# An antibody Fv against a lipoyl-binding domain

The surface this antibody covers is made of several β-strands and an adjoining loop that carries aspartates and a tryptophan. It belongs to a lipoyl-binding domain-containing protein from Alphaproteobacteria.

Target sequence: MVEIRISSDLWDANVNPEGIIANWFYPDGSAVAAGATITELMVEKTTFDITAPSAGILHIAVPKDGVVKPGMVVGTIDAA

Starting Fv: VH: QITLKESGPTLVKPTQTLTLTCTFSGFSLADGFGLVSWIRQPPGKALEWLASIFALGSKKYNPSLKSRLTVTKDTSKNQVVLTMTNMDPVDTATYYCARRYPGPKGYWGQGTLVTVSS VL: DIQMTQSPSSLSTSVGDRVTITCRASQDIGHDLAWYQQKPGKAPKLLIYDIYLLASGVASRFSGSGSGTDFTFTISSLQPEDVATYFCQQYYNGESTFGQGTKLEIK

Modelled complex:
Amino acid sequence: MVEIRISSDLWDANVNPEGIIANWFYPDGSAVAAGATITELMVEKTTFDITAPSAGILHIAVPKDGVVKPGMVVGTIDAA
Amino acid sequence: QITLKESGPTLVKPTQTLTLTCTFSGFSLADGFGLVSWIRQPPGKALEWLASIFALGSKKYNPSLKSRLTVTKDTSKNQVVLTMTNMDPVDTATYYCARRYPGPKGYWGQGTLVTVSS
Amino acid sequence: DIQMTQSPSSLSTSVGDRVTITCRASQDIGHDLAWYQQKPGKAPKLLIYDIYLLASGVASRFSGSGSGTDFTFTISSLQPEDVATYFCQQYYNGESTFGQGTKLEIK
């Protein structure tokens, strides 16, 4: 199991404490390849693409429109 | 192919202001790039973080150098610029710009040696 | 003001040996820790990010572990091309501090 974690390098949490999941490009339970763009976050008017850290089966923990913060786990990937 | 290249003077006199430019290719600074950092390394010594600028424009500075540093970005030129005032011979180092994108890839320029000498 | 204490400062060992390098942070840094390799005259190369995730194109003999304040970098079987200086980096809350480095040599 590999965690999909929002990096603290994406945006400054002291200025913008929260963002949202703008989109998931794959359904929960689907197979994803390493490096595939799996979700897109929005902070103010800027979007940030998140790539899969490994290949495997995607499990979504924070759905579309869910609130996110740097350091937060938004899903996991299990080896297929 | 994302590349970063540092440019600026290689020789600076004590008390002068250093201005370094990091130019990006293969990636637009108008996009959600995470952050860009300036880092230096004196010959034979450890890396020292200087400053970072986030995609949304927020800036962070090394507290011990903050009064001497300014970082800005110019998205129209695809550049990040570092200014460091009151240079001293102890500031002689290789200066890097780096984009550590969240995830599996890190991008560093090749570095530029800046010598501070009379 | 997060300090990173890296040890050892140098290490000499044999091809095929297991190598262990440690970093300790002066406060909890969450998962915001990376490991770099640097060869003379070159920019640092990212090996490990977020404590244990392998960077793109990095050999599986490299690994990272730890949590909170104590972190370990491991080479499972040293190869000749692994001679370099290794650094940890914390990047908690948008700031950054590097370890002093570990110079790795082959006997």

HC and LC mark the antibody's heavy and light chains, each numbered sequentially and not by an antibody scheme. At the start, the heavy chain meets the loop around target D9 and D12 and the strand around target F48, while the light chain meets target R5, S8 and P53.

Each step is compared with the parent sequence, meaning the best design so far. Structures and outcomes alike are computed, and none is measured in an assay.

## The CDR3 loops

Step 1. Briefly, what does LC N93P do to binding?

Result: Predicted binding is about the same, so the parent sequence stays. LC N93, in CDR-L3, only grazes target S8 and N14, and proline is similarly loose against target S8 and D9. There seems to be little here to lose in this parent.

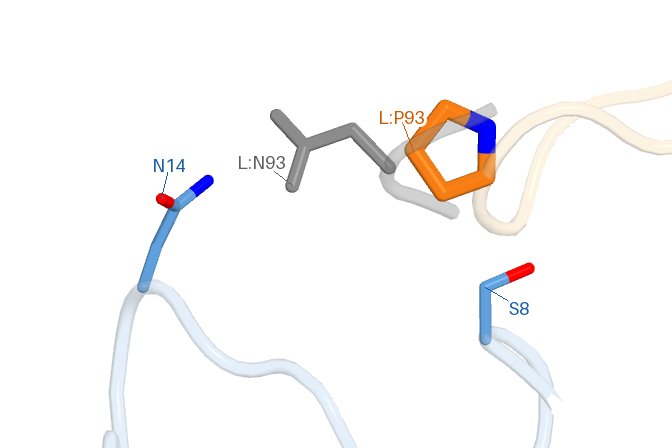
LC N93P with target S8 and N14, showing the old side chain in gray, the new one in orange and the target residues in blue. Only one of the repeated predictions is pictured each time, with dashes for its possible hydrogen bonds; the text counts only contacts that most of the models share.

Step 2. Imagine a binder that differs from the parent sequence only by HC R100P. How does its affinity compare?

Result: Its predicted affinity is far lower, and arginine is retained. HC R100, in CDR-H3, forms a salt bridge with target D9, whereas the proline variant cannot be placed reliably on the target. Proline removes the positive charge and restricts the backbone, and either change could be responsible.

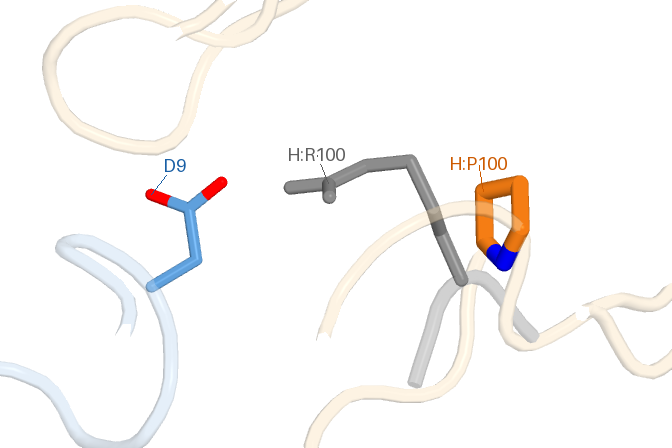
HC R100P, shown with target D9.

Step 3. Does the LC Y91S variant gain or lose affinity?

Result: It gains predicted affinity and becomes the parent sequence. In CDR-L3, the backbone of LC Y91 hydrogen-bonds to target S8, while serine only brushes target S8 and D9. These contacts do not explain the gain, though a smaller side chain may give neighbouring loops room to settle.

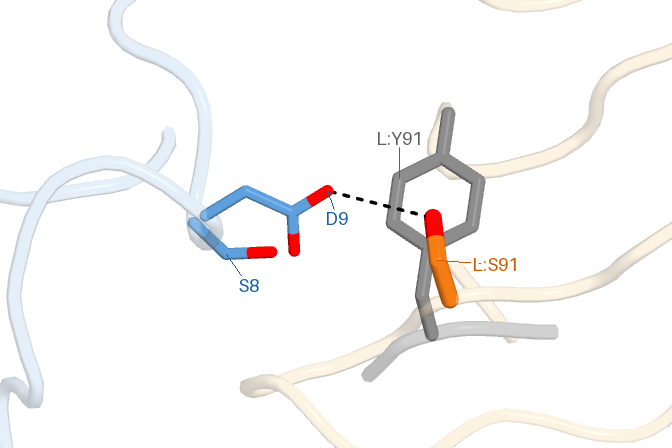
LC Y91S, shown with target S8 and D9.

Step 4. What is the effect of HC P102G on binding?

Result: It improves predicted binding and is carried forward. In the current parent, this CDR-H3 proline has only a glancing contact with target D49, whereas glycine makes a backbone hydrogen bond to target D9. Next door, HC Y101 gains packing against target F48 and a hydrogen bond to the backbone of target D49, although HC L56 loses its contact with target F48. Glycine is flexible and has the backbone NH that proline lacks, which plausibly lets the loop fit more closely.

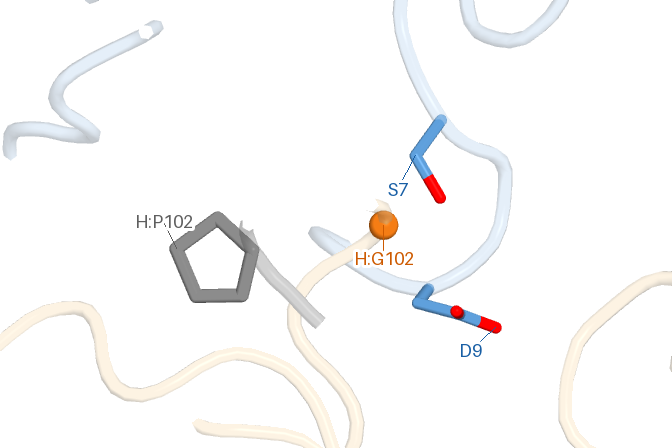
HC P102G with target S7 and D9, the old binder laid onto the new pose.

## CDR-H1 and the edges of the site

Step 5. Suppose the parent sequence takes HC G32W/S58W. How does its affinity compare?

Result: Affinity is predicted to be far lower, and neither substitution is kept. HC G32, in CDR-H1, skims target T46, T47 and F48, while HC S58, in CDR-H2, rests against target D12 and hydrogen-bonds to it. With both tryptophans, no dependable bound structure emerges. Crowding is a reasonable guess, but it cannot be assigned to either position.

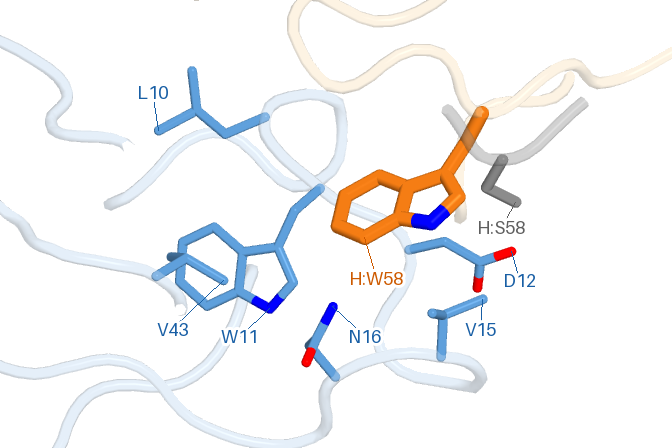
HC S58W, shown with target L10, W11, D12, V15, N16 and V43.

Step 6. Is affinity gained or lost with LC Y49M?

Result: The variant loses predicted affinity, so tyrosine stays. LC Y49 is a framework residue in light contact with target P53, and methionine makes no consistent contact with the target. So small a difference hardly explains the loss, though the ring may help support nearby loops.

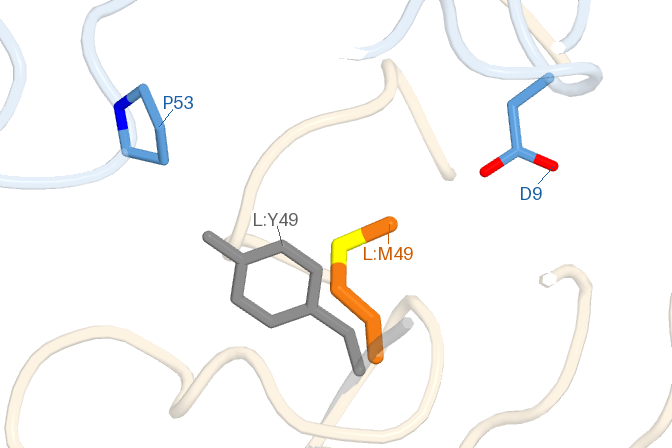
LC Y49M, shown with target D9 and P53.

Step 7. In short, how does LC L53I affect binding?

Result: It impairs predicted binding and is set aside. LC L53, in CDR-L2, lies against target P53. Isoleucine keeps that contact and also reaches target V2, so added contact alone does not make a better design. Its branch next to the backbone may suit this loop less well.

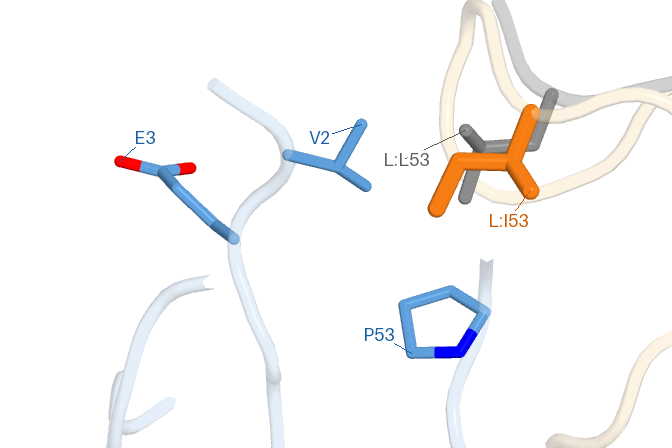
LC L53I, shown with target V2, E3 and P53.

Step 8. Picture the parent sequence with only HC G34V changed. Where does its affinity stand?

Result: Its computed affinity is far below the parent's, and glycine remains. HC G34, in CDR-H1, lies just within reach of target D9, L10 and F48. The valine variant has no trustworthy placement on the target. The position may lack room for a side chain, or need a backbone shape that glycine adopts most easily.

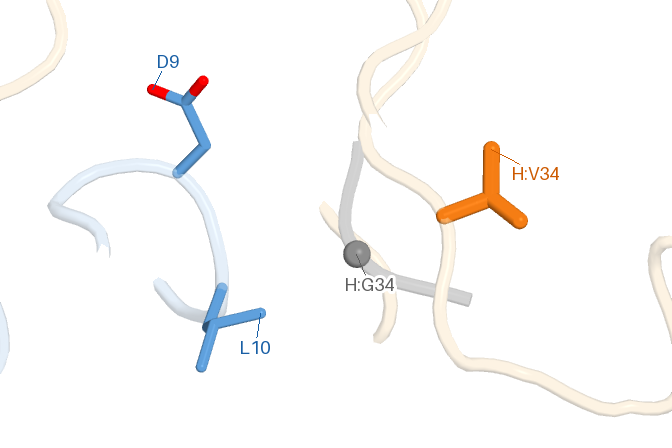
HC G34V, shown with target D9 and L10.

Step 9. Does HC G32L/LC N93I gain or lose affinity?

Result: It loses a great deal of predicted affinity and is dropped. In the parent, HC G32 grazes target T46 to F48, and LC N93 grazes target S8, D12, A13 and N14. The variant's pose is too uncertain to read contacts from. This step and step 5 both enlarge HC G32, which casts suspicion on bulk there, but neither isolates it.

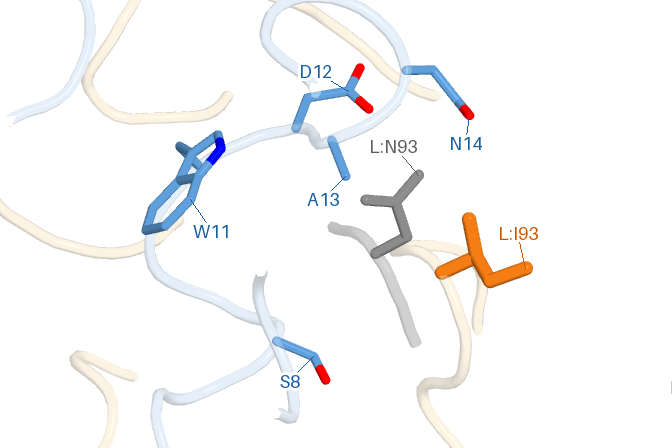
LC N93I, shown with target S8, W11, D12, A13 and N14.

## The CDR2 loops and their neighbours

Step 10. Briefly, what does HC F33K/A55S do to binding?

Result: The pair improves predicted binding and joins the parent sequence. HC F33, in CDR-H1, has no stable contact with the target, whereas lysine hydrogen-bonds to the backbone of target T47 and lies against target F48. Lysine suits such a spot, with a hydrocarbon stem for a ring and an amino tip for a carbonyl.

At HC 55, in CDR-H2, serine touches target F48 as alanine does. HC L56 regains target F48 but leaves target W11, HC F54 leaves target L10, and HC L35 loses its backbone hydrogen bond with target D9. The substitutions arrive together, so neither can be credited alone.

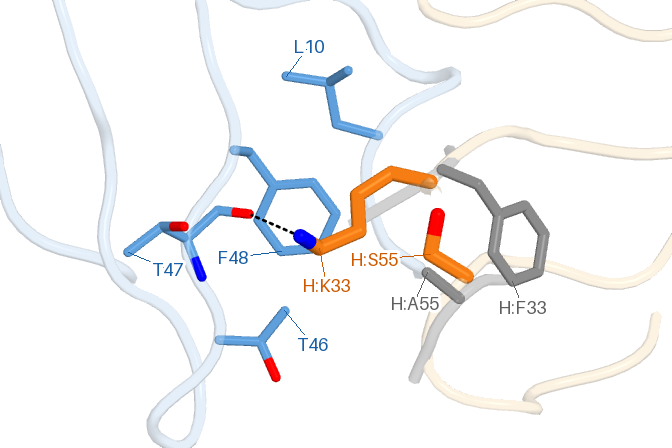
HC F33K/A55S, shown with target L10, T46, T47 and F48.

Step 11. Imagine HC L56I as the only difference from the parent sequence. How does affinity compare?

Result: Predicted affinity is far lower, so leucine stays. HC L56, in CDR-H2, nestles against target V43, T46 and F48, and isoleucine trades target V43 for W11. HC S55 loses target F48, and HC S58 loses its hydrogen bond to target D12. New packing by HC F54, S58 and R100 does not compensate, which suggests that the altered branching disturbs the fit of the loop.

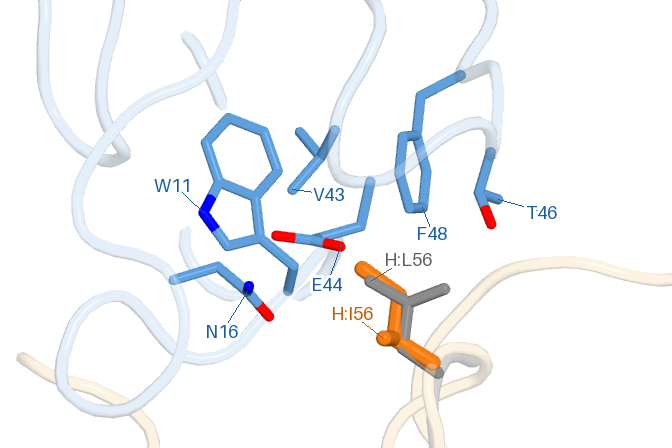
HC L56I, shown with target W11, N16, V43, E44, T46 and F48.

Step 12. Does the LC Y52K variant gain or lose affinity?

Result: Neither, as predicted affinity is roughly unchanged, and the parent sequence stands. LC Y52, in CDR-L2, only brushes target V2 and E3. Lysine finds no lasting partner despite that nearby glutamate, and LC L53 loses its packing with target P53. An opposite charge close by does not guarantee a salt bridge.

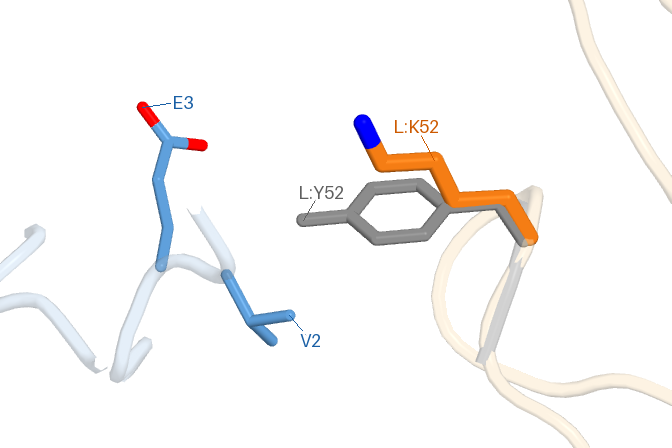
LC Y52K, shown with target V2 and E3.

Step 13. What does HC S58H mean for binding?

Result: It impairs predicted binding and is not kept. Like serine, histidine touches target D12 and hydrogen-bonds to it, and it also reaches target V15. However, the hydrogen bond that LC N93 makes to target N14 in this parent disappears. The larger ring may nudge the target loop away from the light chain.

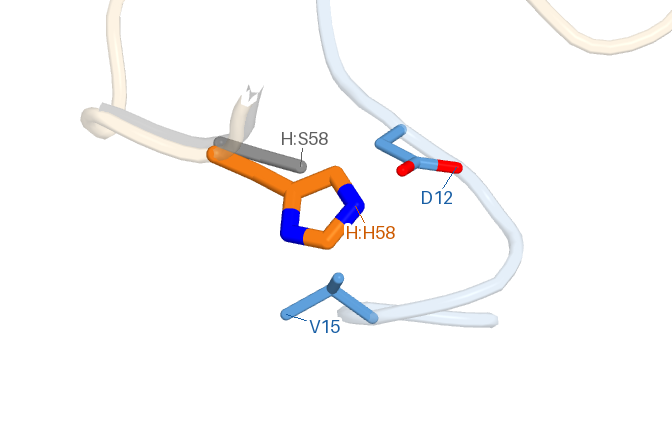
HC S58H, shown with target D12 and V15.

Step 14. Take the parent sequence with HC F54L alone. How does its affinity compare?

Result: Modelled affinity is far lower, and phenylalanine is retained. This CDR-H2 ring spans target D9, W11 and D12, while leucine reaches only target D12. HC S55 gains a hydrogen bond to the backbone of target L10, but LC N93 loses its bond to target N14. A broad, flat ring appears to cover this loop in a way that leucine cannot.

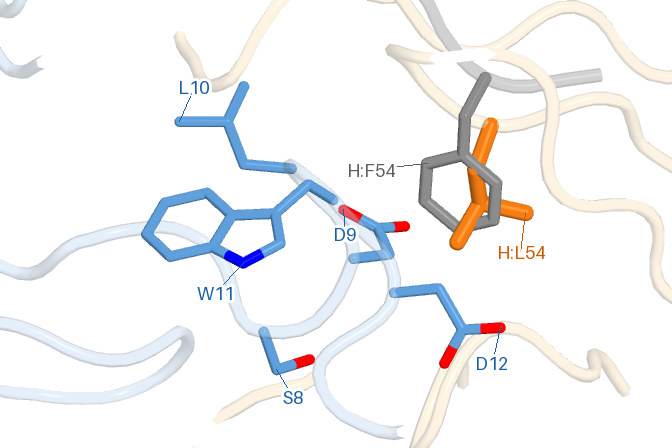
HC F54L, shown with target S8, D9, L10, W11 and D12.

Step 15. Is affinity gained or lost with HC S55L?

Result: A large loss is predicted, so serine stays. HC S55 sits against target F48, but leucine holds no steady contact with the target. The hydrogen bond from LC N93 to target N14 also goes, although HC L35, F54 and R100 add contacts at target D9 and L10. Since alanine and serine both fit against target F48, small size probably matters more here than hydrophobicity.

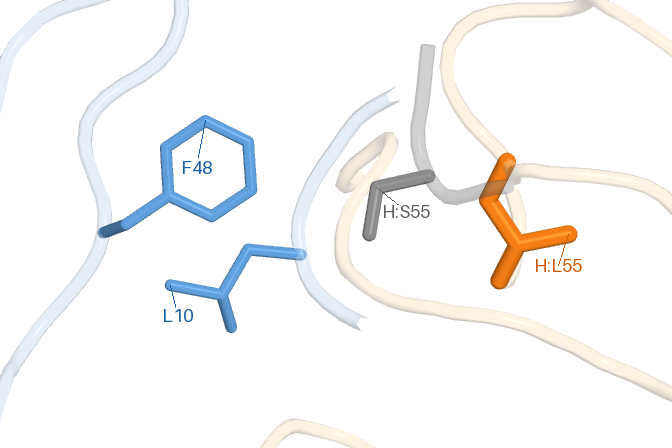
HC S55L, shown with target L10 and F48.

## Around target S8, D9 and L10

Step 16. In brief, how does HC F54Y/Y101V affect binding?

Result: It greatly impairs predicted binding, and the pair is set aside. Tyrosine at HC 54 keeps the contacts with target D9, W11 and D12. HC Y101, in CDR-H3, lies across target L10, F48 and D49 and hydrogen-bonds to the backbone and side chain of that aspartate, whereas valine merely grazes target L10.

Elsewhere, HC S55 loses target F48, HC R100 adds packing with target D9, and LC Y52 gains a hydrogen bond to the backbone of target E3. The contacts point to the loss of HC Y101 as the likelier cause, but neither substitution is tested alone.

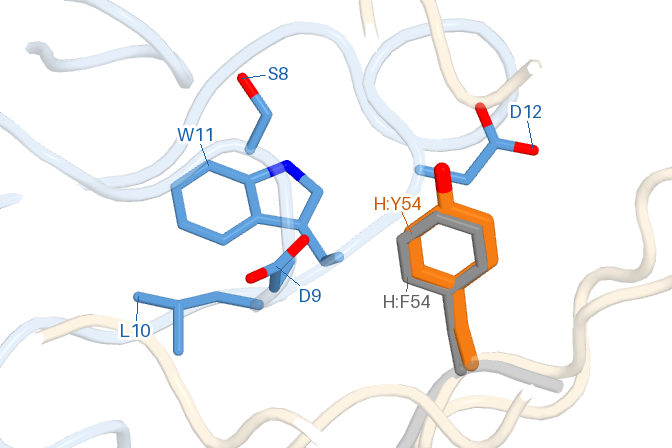
HC F54Y, shown with target S8, D9, L10, W11 and D12.

Step 17. Suppose only LC D32Y separates a variant from the parent sequence. How does its affinity compare?

Result: Its expected affinity is lower, and aspartate remains. LC D32, in CDR-L1, hydrogen-bonds to target S8. Tyrosine leans on that serine instead and hydrogen-bonds to the backbone of target G71. A short hydrogen-bond acceptor seems the better partner for target S8.

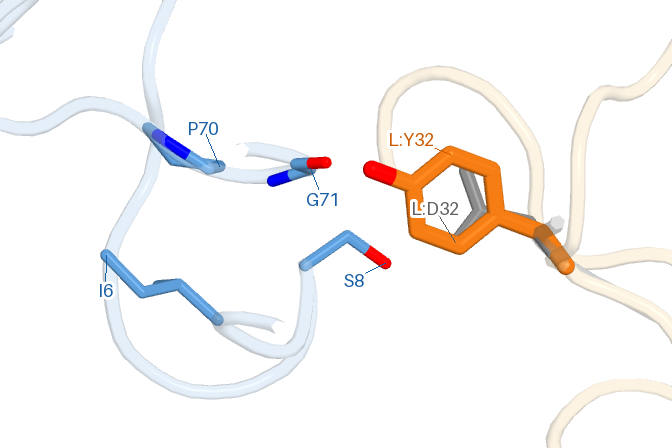
LC D32Y, shown with target I6, S8, P70 and G71.

Step 18. Does HC R100T/LC S91T gain or lose affinity?

Result: It loses predicted affinity and is not carried forward. At HC 100, a hydrogen bond replaces the salt bridge with target D9, and the backbones of HC Y101 and G102 also gain hydrogen bonds to that aspartate. At LC 91, serine and threonine both just skim target S8. Losing the charge pair is a plausible cause, consistent with step 2, though the light-chain substitution may contribute.

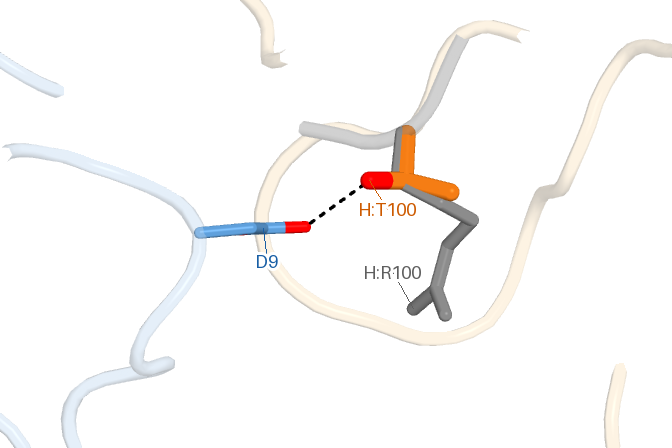
HC R100T, shown with target D9.

## The whole interface

The best design overall carries HC F33K/A55S/P102G and LC Y91S. It is predicted to bind far better than the starting Fv, and its interface is modelled with confidence.

Final Fv: VH: QITLKESGPTLVKPTQTLTLTCTFSGFSLADGKGLVSWIRQPPGKALEWLASIFSLGSKKYNPSLKSRLTVTKDTSKNQVVLTMTNMDPVDTATYYCARRYGGPKGYWGQGTLVTVSS VL: DIQMTQSPSSLSTSVGDRVTITCRASQDIGHDLAWYQQKPGKAPKLLIYDIYLLASGVASRFSGSGSGTDFTFTISSLQPEDVATYFCQQSYNGESTFGQGTKLEIK

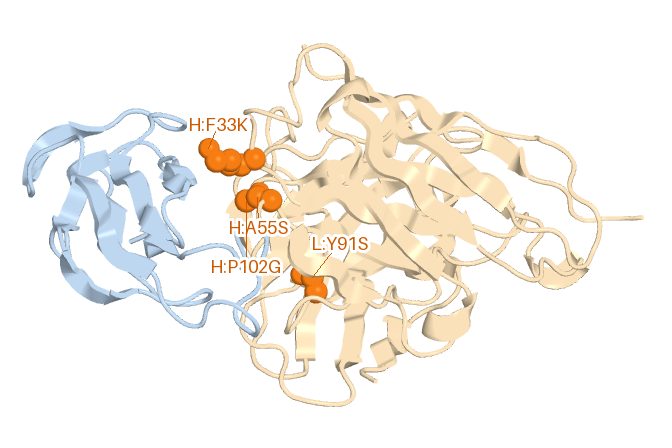
The whole final complex, with the target in pale blue, the binder in pale orange and the side chains that differ from the start as orange spheres.

What does this target want from a binder?

On the acidic loop, the predictions favor positive partners, with HC R100 at target D9 and HC K60 at target D12, though the lysine is never varied. They also favor an aromatic ring at HC 54 across target D9, W11 and D12, a small hydrogen-bonding residue at HC 58, and aspartate at LC 32 for target S8.

Around target F48, they favor tyrosine at HC 101, leucine at HC 56, and lysine at HC 33 together with serine at HC 55. Glycine at HC 34 and HC 102 and serine at LC 91 are preferred despite little direct contact in the final complex, perhaps because they let the loops fit. At the edge, LC H31, L53 and N93 meet target R5, P53 and N14, respectively.

The predictions disfavor added bulk at HC 34, 55 and 58, and possibly at HC 32. They also weigh against removing the charge at HC 100, replacing the ring at HC 54 or LC 49 with an aliphatic side chain, and exchanging leucine for isoleucine at HC 56 or LC 53.